# A nanobody against ribosomal protein uL23

The starting design is a 113-residue nanobody (VHH) set against large ribosomal subunit protein uL23 from Mycoplasmatota.

Target sequence: MAKVVDAKYYDLLRTPIITENSMQLVESANRYTFKVPKTANKVEIKKAVEAVFGVEVIKVNTITVLPKYKKVGKYAGLKPGYKKAIVQLKEGQKIPAFAV

Starting nanobody: QVQLQESGGGLVQPGGSLRLSCAASGTVFNFLMMGWYRQAPGKERELVASIVTPDRVVYAESVEGRFTISRDNVKNTLYLQMNSLKPEDTAMYYCRDQIYDSWGQGTQVTVSS

Predicted starting complex, target first:
């Protein structure tokens, strides 16, 4: 059957980010984008992606996305911030879950 | 939108077995990054098992070796086979699609001591 992965690493990779732009990075640069906790650092993210997907990560970039403020007028809400992780895989490796 | 509906929960004696099912409808997907979470009274929701890729799965340490996650893409159903159940497995069990961050309504599993 399948290989068992440590749950703590899976929980760190909260949600893949799938947009037109992020999917373009997959195809052109073998880079995959995830929402991660604001407290996650590049070393933890690299370990998590490698453990979870069984791949080799050669580069990690992180971007902190700030919370969006309440909008004036009819539409009101606070969208919490998060950290975006962009990970580049070793040439020839892929993550099939992003085939959606 | 993805709609998730769990079933198969119930009351069982320690050492017993249950099989949970999660029927998915709506947006078609291949069940990757999809799995089961549980929440016991007074505790936070925790991961139980998830299918990450076709050949990789995640299990909480507390259930590894006792629970088995599987899927049937023809029936659009995710399964959790729970064997050797213990009182500490008592919880509401939820199906989750991590890509769309969608949850089912939950199914109660109670293991009487």
């Amino acid at each position: 059957m399948a290989k068992v992965v440590d749950a703590k690493y899976y929980d760190l990779l909260r949600t893949p980010i799938i947009t037109e732009n992020s999917m373009q990075l997959v195809e052109s640069a073998n880079r995959y984008t995830f929402k991660v906790p604001k407290t996650a650092n590049k070393v933890e993210i690299k370990k998590a992606v490698e453990a979870v997907f069984g791949v080799e990560v050669i580069k990690v970039n992180t971007i902190t996305v700030l919370p969006k403020y309440k909008k004036v007028g009819k539409y009101a809400g606070l969208k919490p911030g998060y950290k975006k992780a962009i990970v580049q895989l070793k040439e020839g490796q892929k993550i099939p879950a992003f085939a959606v | 939108q993805v709609q998730l509906q769990e079933s198969g929960g119930g009351l069982v004696q320690p050492g017993g077995s249950l099989r949970l099912s999660c029927a998915a409808s709506g947006t078609v997907f291949n069940f990757l990054m999809m799995g089961w979470y549980r929440q016991a009274p007074g505790k936070e929701r925790e991961l139980v098992a998830s299918i990450v890729t076709p050949d990789r799965v995640v299990y909480a340490e507390s259930v590894e070796g006792r629970f088995t996650i599987s899927r049937d893409n023809v029936k659009n159903t995710l399964y959790l086979q729970m064997n050797s159940l213990k009182p500490e497995d008592t919880a509401m069990y939820y199906c989750r699609d991590q890509i769309y961050d969608s949850w089912g309504q939950g199914t109660q599993v109670t293991v009487s001591s």

Numbering runs sequentially along each chain, not by an antibody scheme, and residues are the nanobody's unless marked as the target's. Nothing was tested at the bench: all structures and effects on binding are computed.

CDR2 lies along the target's N-terminal strand, where D55 and V57 make backbone hydrogen bonds. Target Y10 is surrounded by M33, L47, S50, V52, V58 and Q98, while L32 and M33 of CDR1 rest on target A97. Each variant is compared with the baseline, the best design up to that point.

## P54K

P54, in CDR2, has no steady contact with the target. Lysine here is predicted to leave binding about the same. It finds no partner either, although I99 now packs on target P16. The baseline stays.

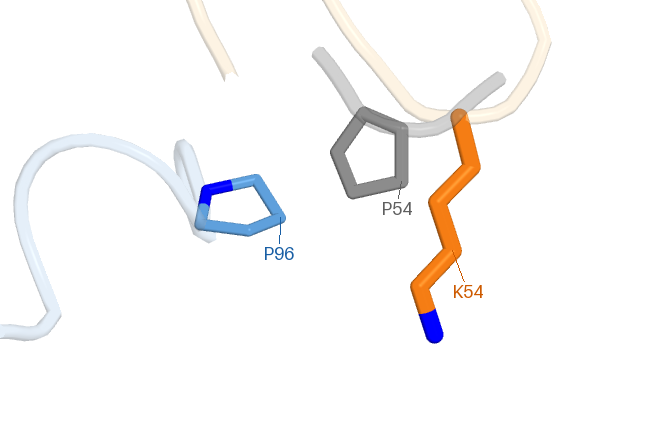
P54K near target P96, with the old side chain gray, the new one orange and target residues blue. In every panel, a dashed line is a polar contact in that particular model; the text counts only contacts that most of the models share.

## F29R

F29, in CDR1, also lacks a steady contact. Replacing it with arginine is predicted to improve binding, and F29R enters the baseline. R29 hydrogen-bonds to the backbone of target A97, probably because its long side chain offers donors that phenylalanine lacks.

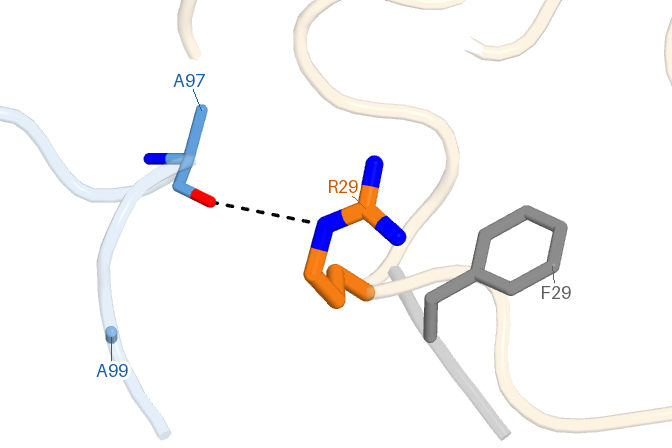
F29R with target A97 and A99, the old binder laid onto the new pose.

## V58K

V58, in CDR2, packs on target V5, A7 and Y10. Lysine is predicted to impair binding severely and is dropped. The model cannot place this variant with confidence; a charge is likely unwelcome among these nonpolar neighbors.

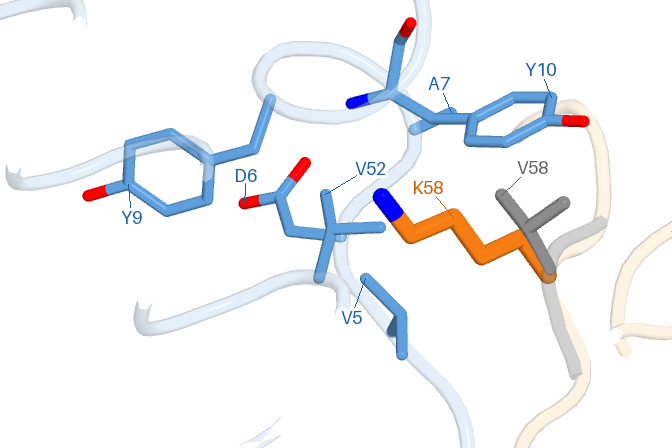
V58K laid onto the earlier design's pose, with target V5, A7, Y10 and V52.

## P54E/V58L

In the current baseline P54 rests on target P96, and V58 on target V5, A7 and Y10. Together, the replacements are predicted to diminish binding, so neither is kept. E54 has no steady contact, L58 misses target A7, and both M33 and V52 leave target Y10. Packing seems disturbed, but the two effects cannot be separated.

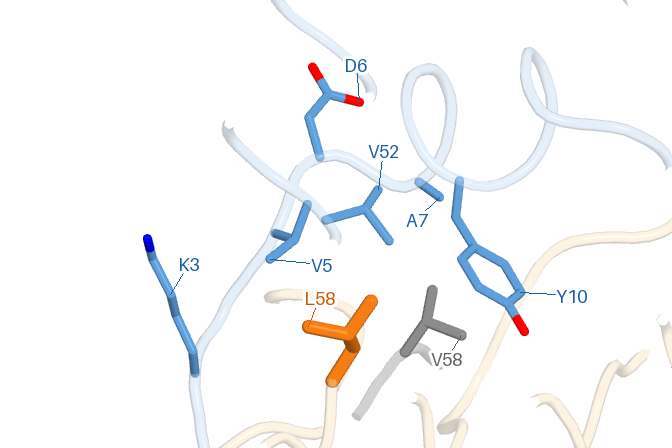
V58L with target V5, A7, Y10 and V52.

## L32A

L32, in CDR1, lies against target P96 and A97. Predicted binding hardly changes with alanine, and leucine stays. A32 keeps only the contact with target A97, suggesting that leucine's extra reach adds little.

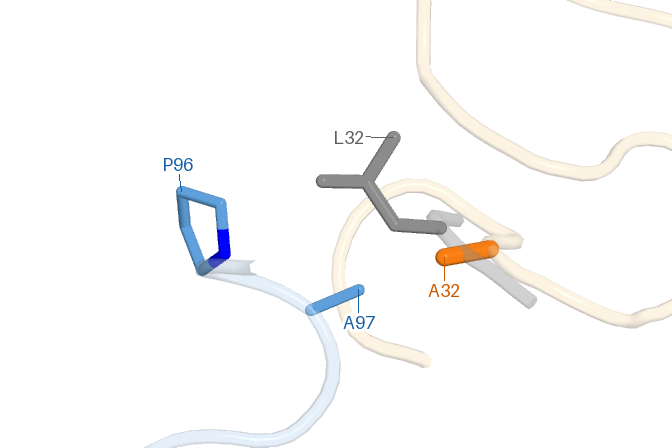
L32A beside target P96 and A97.

## V58G

This variant removes the side chain that meets target V5, A7 and Y10. It is predicted to impair binding and is set aside. G58 only grazes target K3 and V5, and S50 loses its hydrogen bond to target Y10, though M34 gains one. Valine probably fills space that helps seat CDR2.

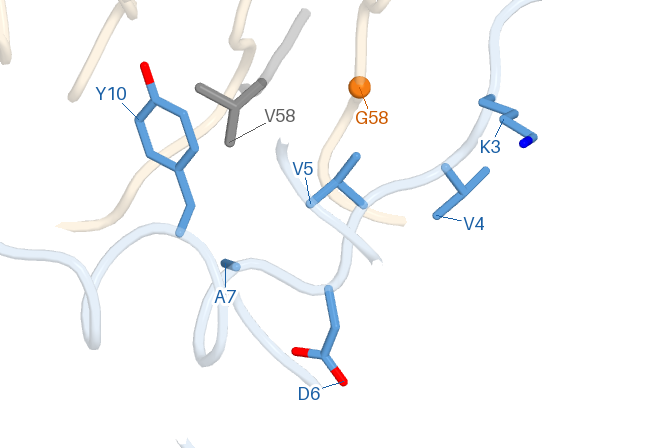
V58G with target K3, V5, A7 and Y10.

## L32Y

Tyrosine puts a ring where L32 meets target P96 and A97. The prediction is for essentially unchanged binding, so the baseline holds. Y32 touches the same residues, and side-chain size appears to matter little here.

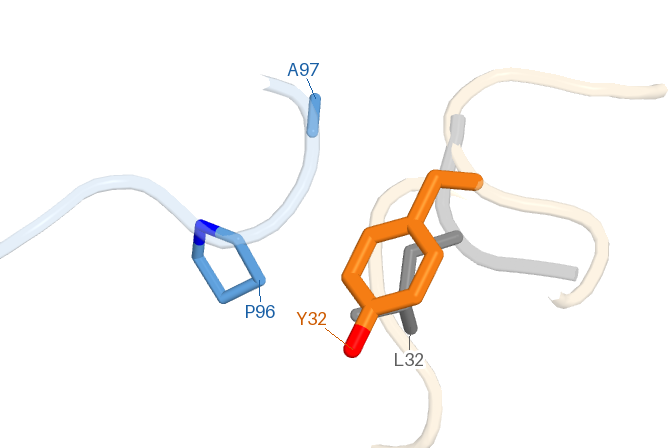
L32Y beside target P96 and A97.

## L32P

Proline now takes the place of L32 against target P96 and A97. Binding is predicted to diminish, and the replacement is discarded. P32 makes no steady contact. Since alanine and tyrosine are both tolerated, proline's constrained backbone is the likely cause.

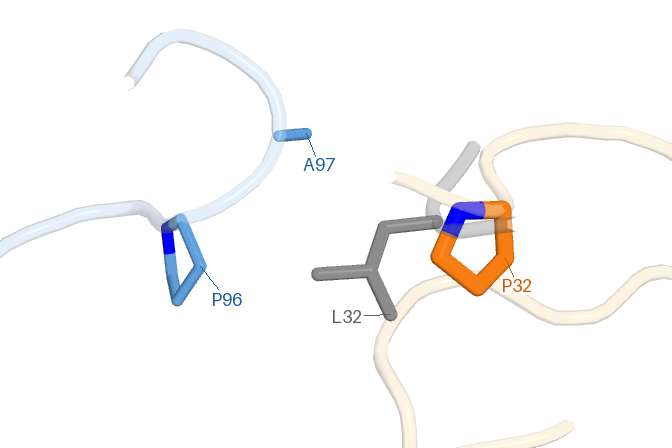
L32P near target P96 and A97.

## Y59S/I99V

Y59, in CDR2, packs on target V4, and I99, in CDR3, on target P16, I18 and A97. The pair is predicted to boost binding, and both join the baseline.

S59 forms backbone hydrogen bonds with target K3 and V5, while D55 loses its bond to target K3 and R56 escapes that lysine's like charge. V99 retains target P16, and Y37 and E61 gain packing on target Y10 and V4, respectively. The strand pairing appears to shift, though neither replacement can be credited alone.

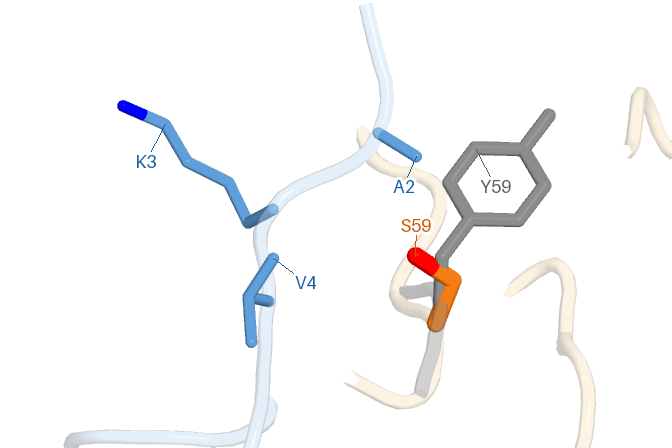
Y59S with target A2, K3 and V4, the old binder laid onto the new pose.

## D101E

D101, in CDR3, just brushes target T15. Glutamate is predicted to make little difference to binding and is not adopted. The longer side chain hydrogen-bonds to target T15, but R96 and Q98 lose bonds to target R14 and Y10, respectively, so gains and losses may cancel.

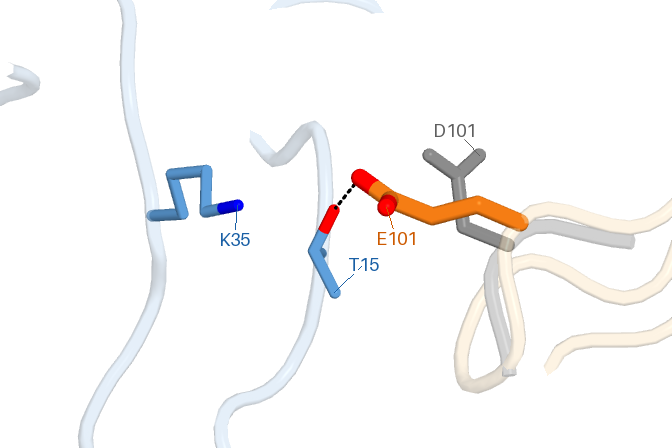
D101E with target T15 and K35.

## R56L

R56, in CDR2, packs on target K3, V52 and F53 and hydrogen-bonds to the backbone of target A51 and V52. Leucine is predicted to diminish binding sharply, so arginine stays. No reliable pose emerges, plausibly because leucine cannot donate side-chain hydrogen bonds to the exposed carbonyls at this helix end.

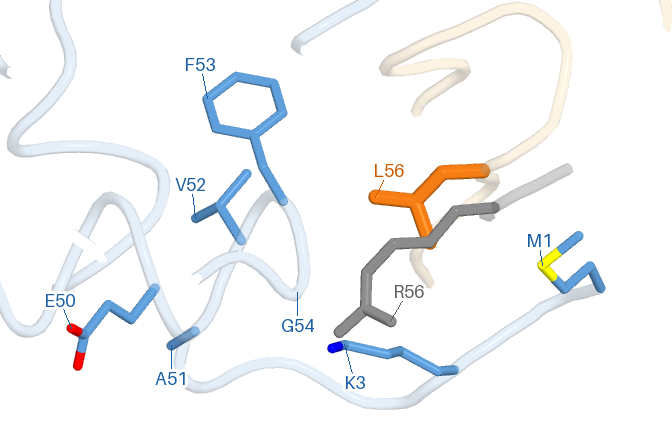
R56L with target K3, A51, V52 and F53.

## R56Q

Glutamine offers a polar substitute where R56 bonds to the backbone of target A51 and V52. It is predicted to impair binding greatly and is not retained. Again the pose is uncertain. Polarity alone seems insufficient, which points to arginine's reach, charge or flat, donor-rich tip.

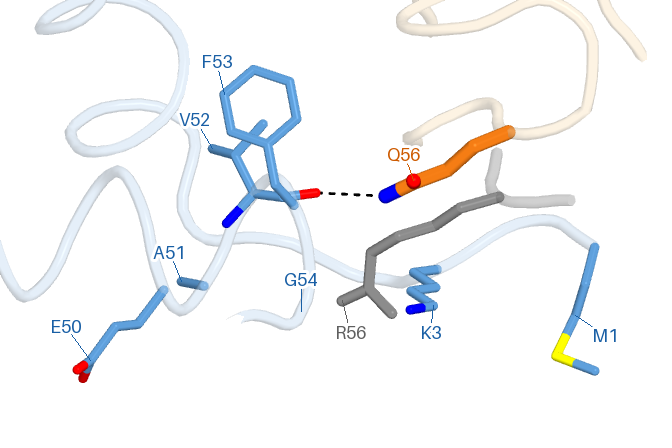
R56Q with target K3, A51, V52 and F53.

## M33G/D101K

M33, in CDR1, packs on target P16, F53 and A97, while D101 skims target T15. This combination is predicted to impair binding heavily, and the baseline is unchanged. The model settles on no dependable arrangement. Losing methionine's nonpolar packing is a plausible cause, but the charge reversal at 101 could also contribute.

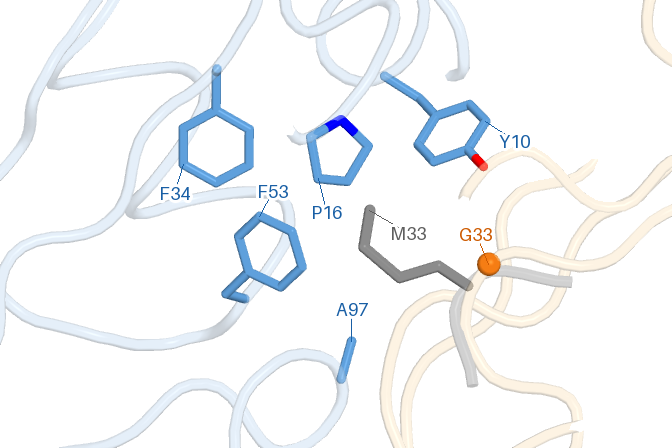
M33G with target Y10, P16, F53 and A97.

## V57T

V57, in CDR2, packs on target A2 and pairs with the backbone of target K3. Threonine is predicted to improve binding and is carried forward. T57 makes backbone hydrogen bonds with target M1 and K3, D55 pairs with target M1, and Y37 bonds to target D11. Threonine keeps valine's strand-friendly branching and may better suit a partly exposed edge.

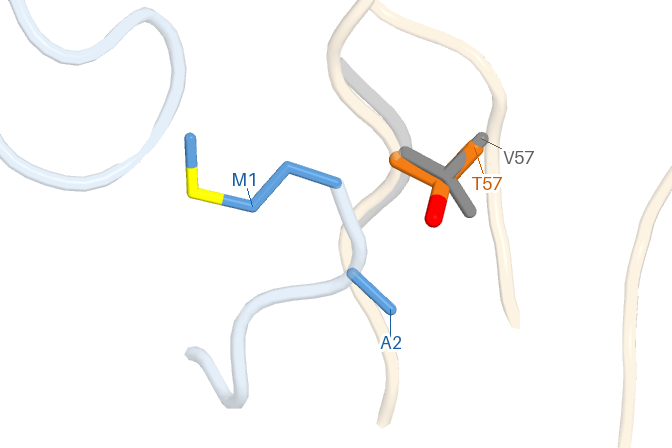
V57T with target M1 and A2.

## P54V

P54 sits against target P96. With valine, binding is predicted to diminish steeply, so proline remains. V54 has no steady contact, T53 moves from target P96 to target F53, and the bond from Y37 to target D11 disappears. Proline may hold the loop in a shape this pose needs; lysine was tolerated in the starting design, where P54 had no steady contact to lose.

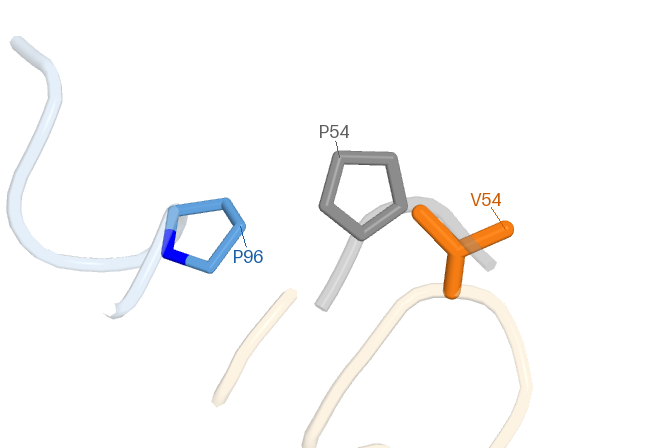
P54V near target P96.

## D55E

D55, in CDR2, pairs with target M1 through the backbone. Glutamate leaves predicted binding roughly level and is not taken up. E55 makes the same bond, as expected for a contact that does not use the side chain.

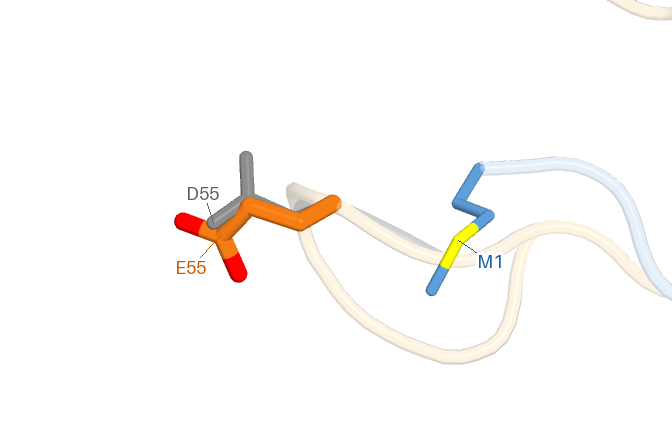
D55E beside target M1.

## F31M

F31, in CDR1, makes no steady contact with the target. Methionine is predicted to boost binding, and F31M becomes part of the baseline. M31 has no steady contact either, but neighboring N30 gains hydrogen bonds to the backbone of target P96, A97 and A99, while R29 leaves target I18. The effect is probably indirect, through the shape of the loop.

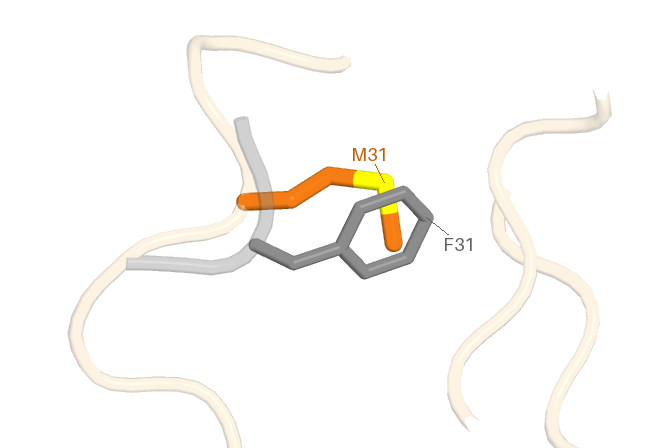
F31M, with no target residue close enough to be drawn.

## The final design

The best design overall carries F29R/F31M/V57T/Y59S/I99V. Together these are predicted to improve binding greatly over the start, and the interface is modelled with confidence.

Final nanobody: QVQLQESGGGLVQPGGSLRLSCAASGTVRNMLMMGWYRQAPGKERELVASIVTPDRTVSAESVEGRFTISRDNVKNTLYLQMNSLKPEDTAMYYCRDQVYDSWGQGTQVTVSS

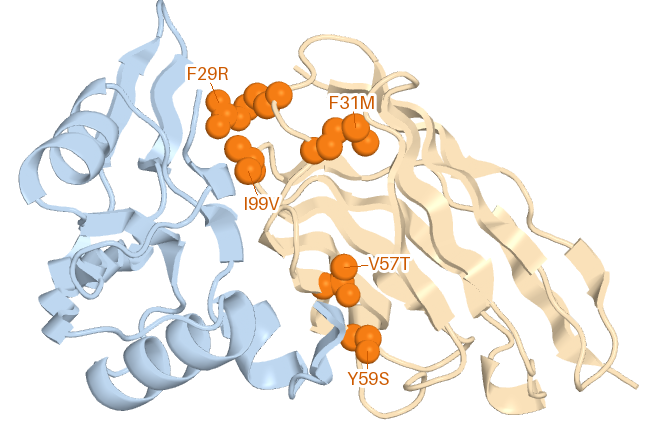
The final complex, target pale blue and binder pale orange, with side chains that differ from the start as orange spheres.

## What this target wants from a binder

The predictions favor a binder that recognizes the target's exposed backbone. CDR2 positions 55, 57 and 59 pair with target M1, K3 and V5, with an acidic residue at 55, threonine at 57 and serine at 59, the last tested only alongside I99V. R56 bonds to the helix end at target A51 and V52. R29 and N30 supply donors to the target's C-terminal backbone, apparently helped by methionine at 31.

Nonpolar packing completes the modelled interface. Valine at 58 fits against target V5, Y10 and V52, methionine at 33 covers target P16, F53 and A97, and proline at 54 meets target P96. Y37, L47, S50 and Q98 enclose target Y10, though they were never varied.

The predictions argue against leucine or glutamine at 56, lysine or glycine at 58, valine at 54, proline at 32, and the pairs P54E/V58L and M33G/D101K. They allow alanine or tyrosine at 32 and glutamate at 55 or 101, without a clear gain.